# Fitting a nanobody to the helical face of HPr

The nanobody covers a mostly helical surface of HPr, a phosphocarrier protein from Planctomycetota, where exposed leucine, isoleucine and methionine side chains lie among polar and charged ones.

Target sequence: MAKETVTCEVTVINEQGLHLRPADALVQLAQKFDADIELLHDGACCDAKSILDVMALGAGPGAQLVIQARGFDAKRAVDLLASAFQEGFDQVFSDNADGCDEVGTG

Starting nanobody: QVQLQESGGGVVGPGGSLRLACAFSGRTDGVKVAAWFRQTPGEERDFVAAISWDDGETSYGDFVEGRFTITRDNAKNTVNLQMNFLKPEDTADYYCAAVARTSSGDNYIYWGQGTQVTVSS

Computed backbone of the complex, before any changes:
């Protein structure tokens, strides 16, 4: 199938940076998608589905990252991850993210 | 600059318990997070558990389902994995890993040699 790479710039808003708690939330969310998902920071690239890779990025508060995804569900993955970055990974429905109406919080 | 040595693997029956230990040596003051992974032959390594070195926050892989507990002892430079209610599918080589900042400021991932856990059916 023809698949395009989807990208989105995001910022780490967590005051302690992308430390273990938000890194874990990021990885758990990324693992729900079939797409290949990478995070880019300061020329380094990591697998968003690998907790050690994400922790090794060393992304501090205010760090600018690029989410890059390829696959059937890449657009959904990027949209959901970008939203999670904006919220600082405080709340994520891990079981039913596909069925949640994120637009309904107006 | 960090060396990791696992211990505590062995053979147990289903429902049994094991406690794995990982000792850090070398330049350990840069350790940021420690973790356990596991691997069966022909498969990629699966994430088991992680613990933040400075504040003790933890994370677990989905398959753990509350059965394992990772702990740290900063004074002894060790991290432990208590495994309860073991199932045959937990049979694997278990690897300790760490992310540590070097003197140059870079973060590196360090791995131990592994310790075998076998849960007989």
């Amino acid at each position: 199938m023809a698949k395009e790479t989807v990208t989105c710039e995001v910022t780490v808003i967590n005051e302690q940076g992308l430390h273990l708690r938000p890194a874990d939330a990021l990885v758990q969310l990324a693992q729900k998608f079939d797409a290949d998902i990478e995070l880019l920071h300061d020329g380094a690239c990591c697998d968003a589905k690998s907790i050690l890779d994400v922790m090794a990025l060393g992304a501090g508060p205010g760090a600018q990252l690029v989410i890059q995804a390829r696959g059937f569900d890449a657009k959904r993955a990027v949209d959901l991850l970008a939203s999670a970055f904006q919220e600082g990974f405080d709340q994520v429905f891990s079981d039913n993210a596909d069925g949640c109406d994120e637009v309904g919080t107006g | 600059q960090v060396q990791l040595q696992e211990s505590g693997g062995g053979v147990v029956g289903p429902g049994g318990s094991l406690r794995l230990a990982c000792a850090f040596s070398g330049r350990t003051d840069g350790v940021k997070v420690a973790a356990w992974f596991r691997q069966t032959p022909g498969e990629e390594r699966d994430f088991v558990a992680a613990i933040s070195w400075d504040d003790g926050e933890t994370s677990y892989g989905d398959f753990v389902e509350g059965r394992f507990t990772i702990t740290r002892d900063n004074a002894k430079n060790t991290v432990n994995l208590q495994m309860n209610f073991l199932k045959p599918e937990d049979t694997a080589d278990y690897y300790c890993a760490a992310v540590a900042r070097t003197s140059s400021g870079d973060n590196y991932i360090y791995w131990g040699q592994g310790t075998q856990v076998t849960v007989s059916s």

All structures and outcomes here are computed, by predicting each complex and assessing its interface, and none is measured. Numbering runs sequentially along each chain, without an antibody scheme.

At the start, the binder's CDR2 loop meets target L20 and D24, its CDR1 touches target L20 and M55, and its CDR3 and framework cover target I51, L52, M55 and A56. Each variant is made from, and compared with, the best design so far, called the reference.

## CDR2 and the target surface around L20

Q: In CDR2, binder S52 rests on target L20, binder D54 has no steady contact, and binder D55 grazes target Q16. Would S52->D/D54->S/D55->T be expected to raise or lower binding?

A: Raise it, most likely, and this variant becomes the reference. D52 keeps the contact with target L20 and adds a hydrogen bond to its backbone, while S54 and T55 stay peripheral. That bond may explain the gain, though the replacements are not separated.

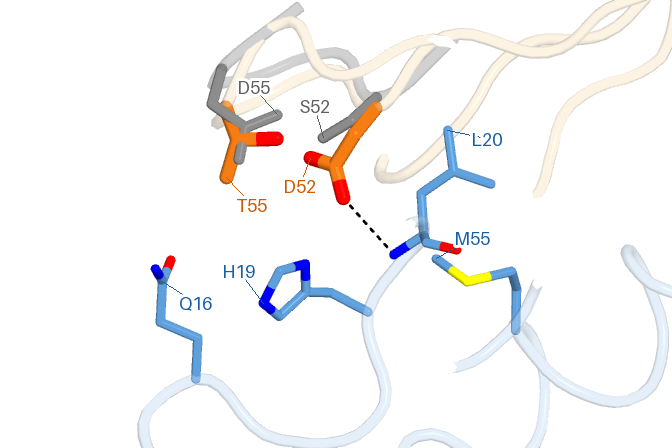
S52->D/D55->T near target Q16, H19 and L20, with old side chains gray, new ones orange and target residues blue. In every panel, a dashed line is a polar contact in that particular model; the discussion ignores those that don't recur across predictions.

Q: Binder V33, in CDR1, touches target M55. In CDR2, E57 hydrogen-bonds to target H19 and the R21 backbone, and S59 to target D24. Rate V33->I/E57->D/S59->Y: does it help, hurt or do nothing in the prediction?

A: It hurts badly, leaving no reliably placed complex. A shorter acid may miss its partners and tyrosine may crowd target D24, but both ideas are inferences.

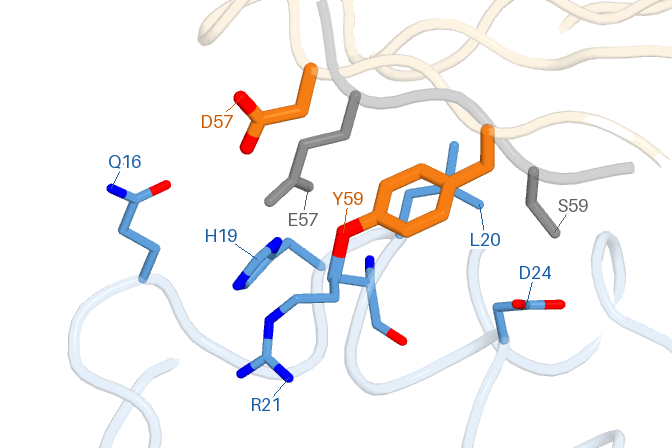
E57->D/S59->Y beside target H19, L20, R21 and D24.

Q: Binder A50, I51 and D52 all meet target L20, I51 only faintly and D52 with a hydrogen bond. In the model, does A50->P/I51->P/D52->P tighten or loosen the complex?

A: It loosens it greatly, and no trustworthy arrangement emerges. Proline restricts the backbone and lacks an amide hydrogen, so three in succession probably distort this strand of CDR2.

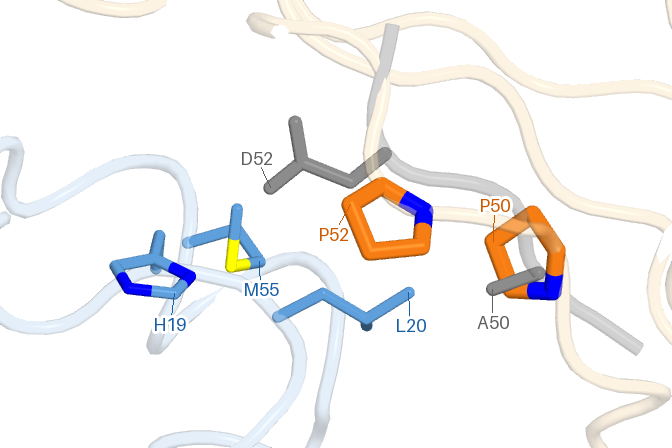
A50->P/D52->P laid onto the reference pose, near target H19, L20 and M55.

Q: Binder S59 lies against target D24 and hydrogen-bonds to it. What is the predicted verdict on S59->N?

A: Strongly detrimental. N59 keeps the bond and also reaches target L20, but binder D52 loses its packing against that leucine, and binder V99 loses target L52. The larger side chain may nudge the surrounding interface out of register.

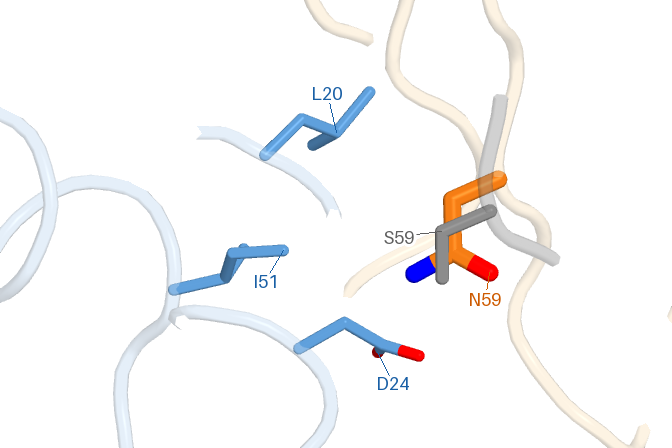
S59->N beside target L20, D24 and I51.

## The end of CDR3

Q: Binder I109, in CDR3, sits against target L52, D53 and A56. What does I109->H do to predicted affinity?

A: It lowers it sharply. H109 hydrogen-bonds to target D53 and the L52 backbone, but leaves target A56, and the binder shifts. New polar bonds apparently cannot make up for a well-fitted hydrophobic side chain.

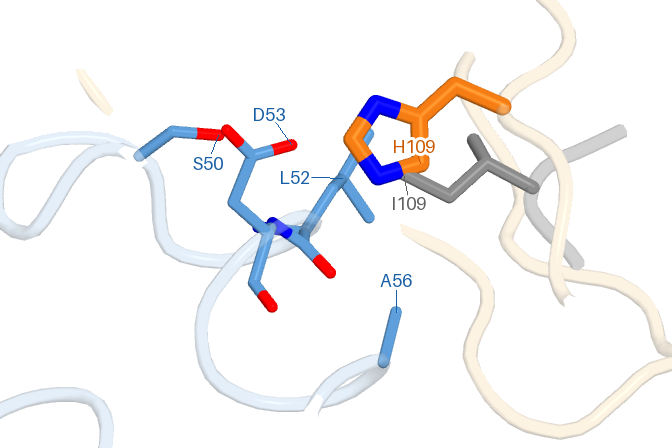
I109->H among target S50, L52, D53 and A56.

Q: Binder Y108, also in CDR3, makes no lasting target contact. How does Y108->A alter the modelled interaction?

A: The interaction is enhanced, and A108 joins the reference. Alanine makes no steady contact either, although binder S59 now touches target L20. The local contacts do not explain the gain.

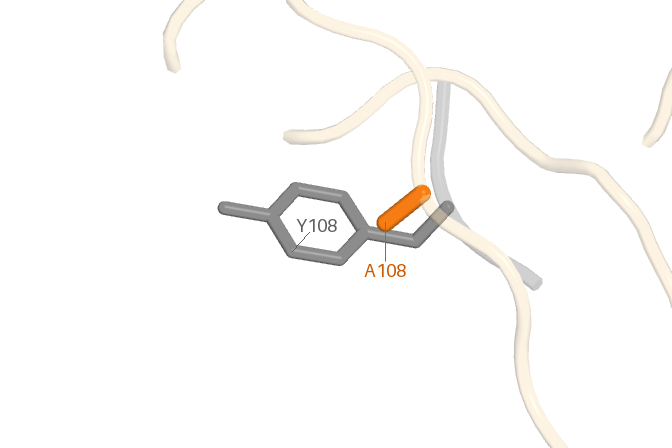
Y108->A, with no target residue close enough to draw.

## CDR1, CDR2 and the target helices

Q: Binder A35, in CDR1, skims target L52. Binder D52 hydrogen-bonds to the target L20 backbone, while binder S59 touches that leucine and bonds to target D24. Would A35->L/D52->N/S59->A be expected to raise or lower binding?

A: Lower it, most likely. L35 reaches target I51 and L52, and binder V33 gains target L20. However, N52 and A59 lack the old hydrogen bonds, and binder E57 loses its hold on target L20 and R21. The losses in CDR2 seem to outweigh the added packing.

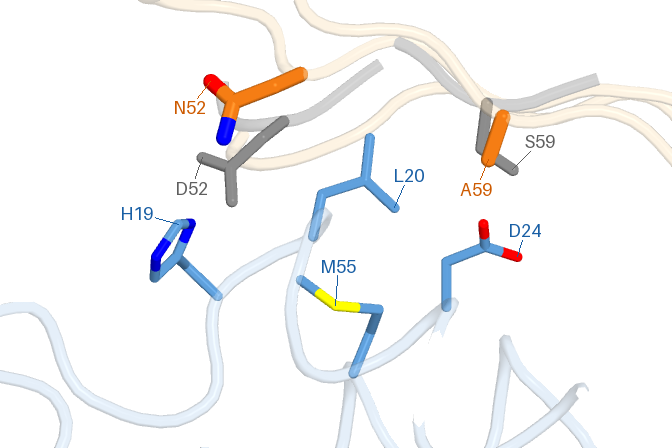
D52->N/S59->A near target H19, L20 and D24.

Q: Binder E57 lies along target L20 and R21, hydrogen-bonding to target H19 and the R21 backbone. How does E57->M rate in the prediction: helpful, harmful or neutral?

A: Harmful. M57 retains only the packing against target R21, and binder S59 loses target L20. Methionine offers length but no carboxylate, which is probably what this polar site needs.

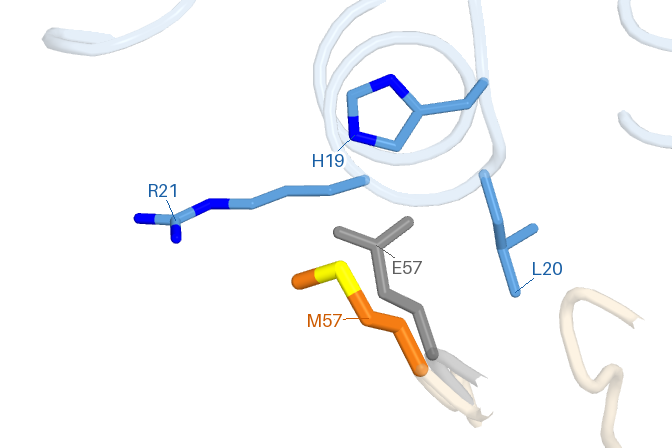
E57->M beside target H19, L20 and R21.

## CDR3 and the target surface around A56

Q: Binder V99, in CDR3, nestles among target L52, M55 and A56. Does V99->H tighten or loosen the computed complex?

A: It loosens it severely, and the binder cannot be placed with confidence. A larger, polar ring probably fits poorly in this nonpolar patch.

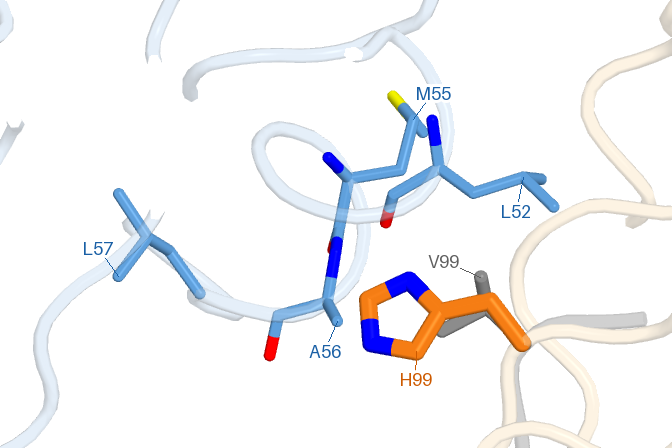
V99->H laid onto the reference pose, among target L52, M55 and A56.

Q: Binder D52 and N107 hydrogen-bond to the backbones of target L20 and A56 respectively, and binder I109 covers target L52 and A56. What is the model's verdict on D52->N/N107->M/I109->W?

A: Highly detrimental, with no dependable structure to inspect. Tryptophan may be too bulky and the hydrogen bonds may be lost, but the blame cannot be divided.

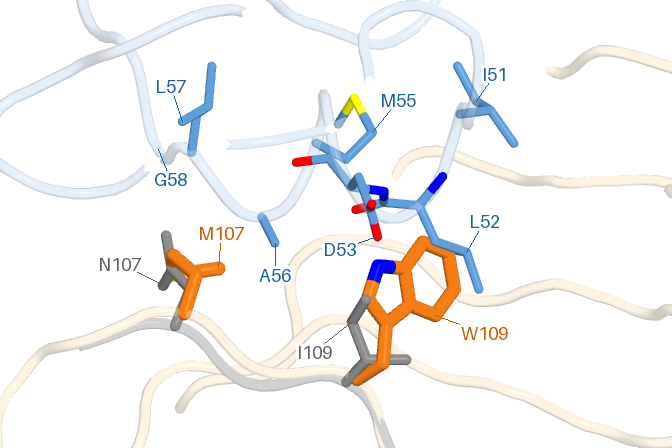
N107->M/I109->W overlaid on the reference pose, near target L52, D53, A56 and G58.

Q: Binder T55 brushes target Q16 and H19. In CDR3, A97 brushes target L52 and N107 bonds to the target A56 backbone. What does T55->N/A97->Y/N107->Y do to expected affinity?

A: It lowers it greatly, and the binding geometry becomes uncertain. There may be no room for tyrosine at binder position 97, though this variant cannot single out a cause.

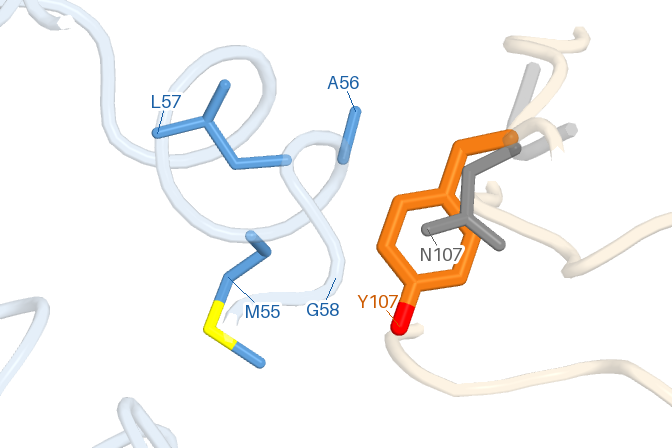
N107->Y laid onto the reference pose, beside target M55, A56 and G58.

Q: Binder S103 and D106, in CDR3, have no stable target partners, while N107 touches target A56 and bonds to its backbone. How does S103->A/D106->T/N107->Y alter the predicted interaction?

A: It is enhanced, and all three replacements enter the reference. Y107 gives up the hydrogen bond but spreads over target A56 and G58, and binder K32 gains target M55. A flat ring plausibly suits these small residues, although A103 and T106 may contribute. Tyrosine at 107 is evidently tolerated, which points to its companions in the previous variant.

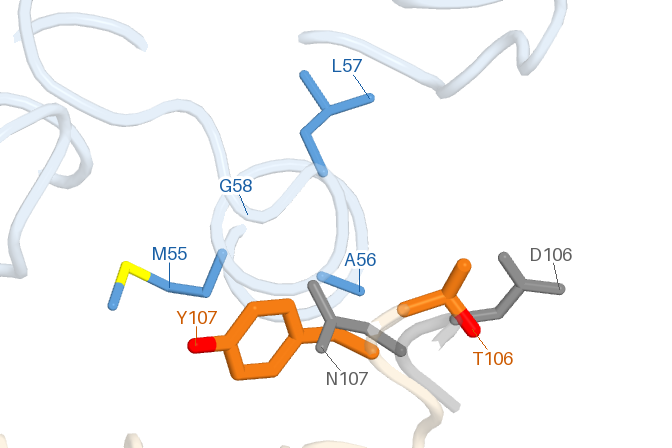
D106->T/N107->Y near target M55, A56 and G58.

## The polar edge from H19 to D24, and the CDR3 rim

Q: Binder S59 contacts target L20 and D24, with a hydrogen bond to the latter. Would S59->A be expected to raise or lower binding?

A: Neither; binding would likely stay about the same, and the reference keeps serine. A59 touches both residues without the bond, suggesting that small size matters more here than the hydroxyl.

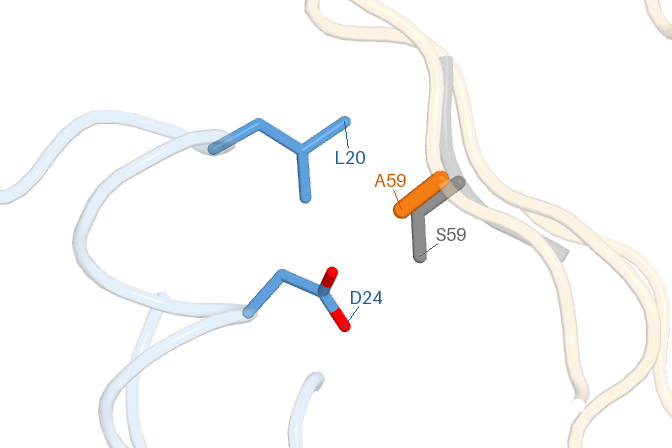
S59->A beside target L20 and D24.

Q: Binder D52 bonds to the target L20 backbone, binder T55 grazes target Q16 and H19, and binder E57 bonds to target H19 and the R21 backbone. Is D52->N/T55->L/E57->D predicted to help, hurt or be neutral?

A: It hurts considerably. L55 settles against target Q16, but N52 loses its hydrogen bond and D57 scarcely reaches target H19, L20 and R21. Aspartate preserves glutamate's charge with one less methylene, so lost reach is a likely contributor.

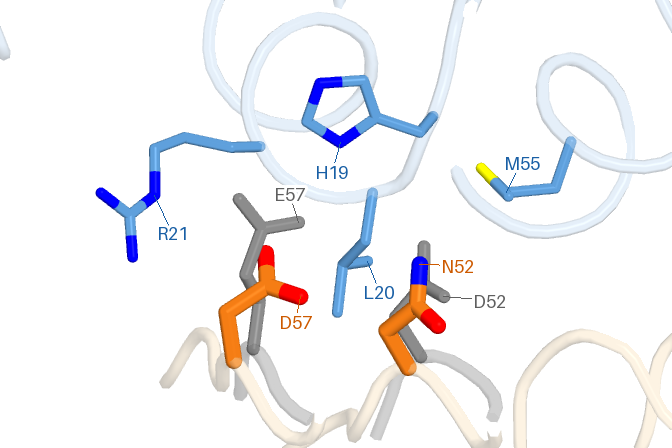
D52->N/E57->D near target H19, L20 and R21.

Q: Binder S59 still sits against target L20 and bonds to target D24. In the model, does S59->D tighten or loosen the complex?

A: It loosens it markedly. D59 touches both residues but puts its negative charge beside that of target D24. Repulsion is the likely cost, since alanine shows that the hydrogen bond is dispensable.

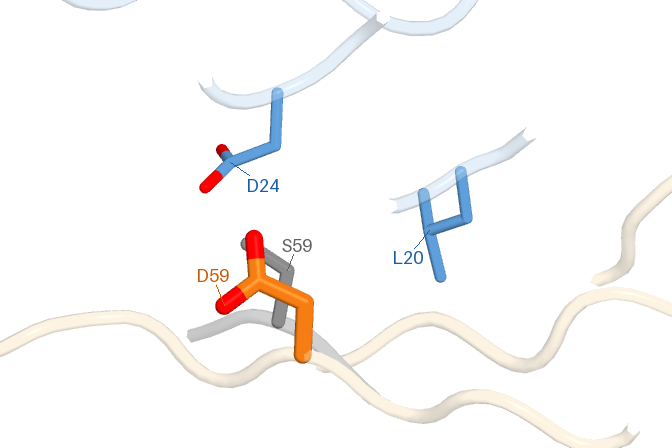
S59->D next to target L20 and D24.

Q: Binder D52 packs against target L20 and bonds to its backbone, binder Y107 covers target A56 and G58, and binder A108 has no steady partner. What is the computed verdict on D52->S/Y107->N/A108->Y, which restores three starting residues?

A: Very detrimental. N107 recovers its bond to the target A56 backbone but does not cover G58, S52 hardly meets target L20, and binder K32 loses target M55. This supports the joint value of D52, Y107 and A108 without ranking them.

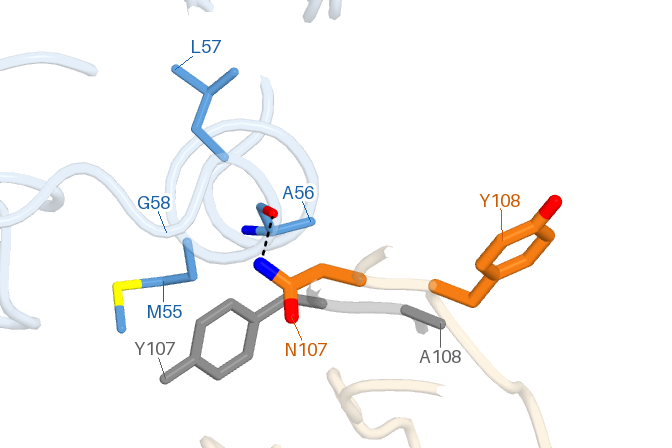
Y107->N/A108->Y near target M55, A56 and G58.

Q: Binder E57 stretches across target L20 and R21, bonding to target H19 and the R21 backbone. What does E57->Q do to predicted affinity?

A: It lowers it steeply. Q57 keeps only the packing against target R21. Glutamine is nearly the same size as glutamate, so the charged carboxylate appears necessary for these hydrogen bonds.

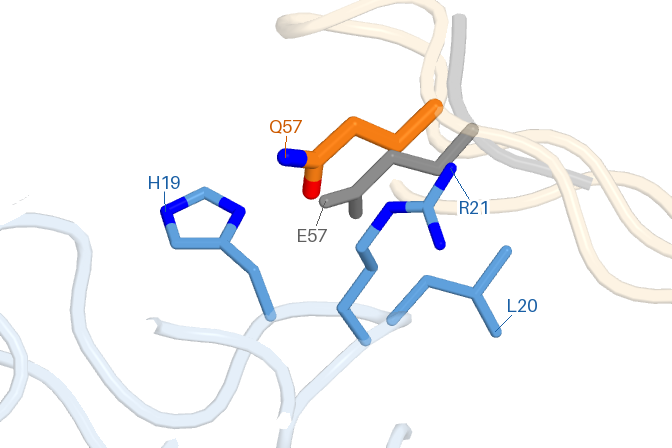
E57->Q beside target H19, L20 and R21.

## Around target leucines L20 and L52

Q: Binder T58 lightly touches target L20, binder S59 bonds to target D24, and binder V99 fits against target L52, M55 and A56. How does T58->I/S59->N/V99->I alter the modelled interaction?

A: It is greatly diminished, with no convincing placement of the binder. S59->N was damaging alone in an earlier reference and may suffice here, leaving the effects of the isoleucines unknown.

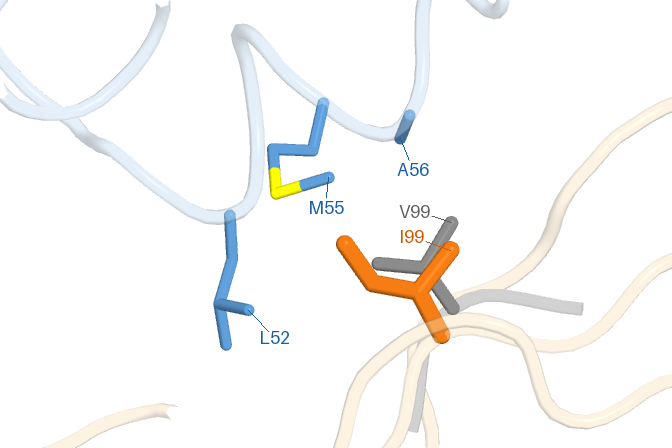
V99->I among target L52, M55 and A56.

Q: Binder D52 bonds to the target L20 backbone, binder A97 skims target L52, and binder I109 rests on target L52, D53 and A56. Would D52->T/A97->W/I109->L be expected to raise or lower binding?

A: Lower it, most likely by a wide margin. The complex is too uncertain to supply contacts. Crowding by tryptophan is plausible, as are costs from removing the carboxylate and changing the branching at position 109.

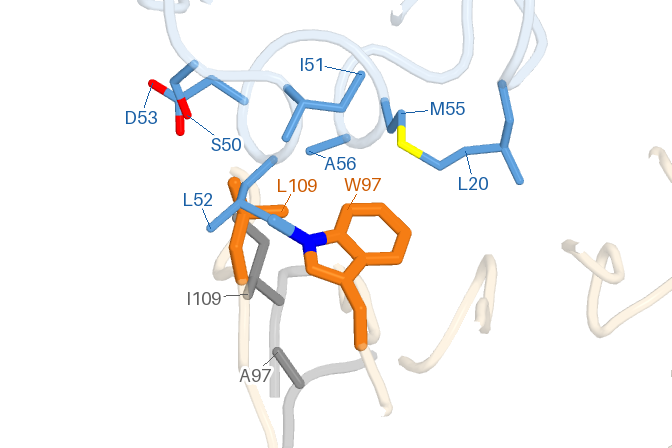
A97->W/I109->L near target I51, L52, D53 and A56.

## The whole interface

The best design carries S52->D/D54->S/D55->T/S103->A/D106->T/N107->Y/Y108->A. It is predicted to bind far better than the start, with moderate confidence in its modelled interface.

Final sequence: QVQLQESGGGVVGPGGSLRLACAFSGRTDGVKVAAWFRQTPGEERDFVAAIDWSTGETSYGDFVEGRFTITRDNAKNTVNLQMNFLKPEDTADYYCAAVARTASGTYAIYWGQGTQVTVSS

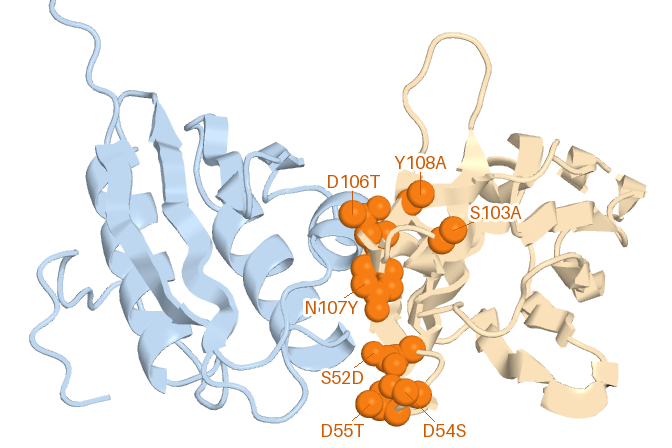
The final complex, with the target pale blue, the binder pale orange and side chains that differ from the start as orange spheres.

Along target H19, L20 and R21, the predictions favor precisely placed acids in CDR2: aspartate at binder position 52 and glutamate at 57. Single replacements support E57, whereas D52 is tested only in combinations. Facing target D24, they favor a small, uncharged residue at binder position 59, either serine or alanine.

Over target I51, L52, M55 and A56, the predictions favor hydrophobic cover, with binder V99 and I109 alongside the untested framework residues F37, F47 and W111. They also favor alanine at binder position 108 and, in the company of A103 and T106, tyrosine at 107 over target A56 and G58.

They argue against histidine at binder positions 99 and 109, asparagine or aspartate at 59, and removing the carboxylate at 57. Combined replacements also warn, less directly, against shortening E57, putting large aromatics at 97 and running prolines through CDR2. On this surface, an added hydrogen bond is not expected to help if it disturbs the surrounding fit.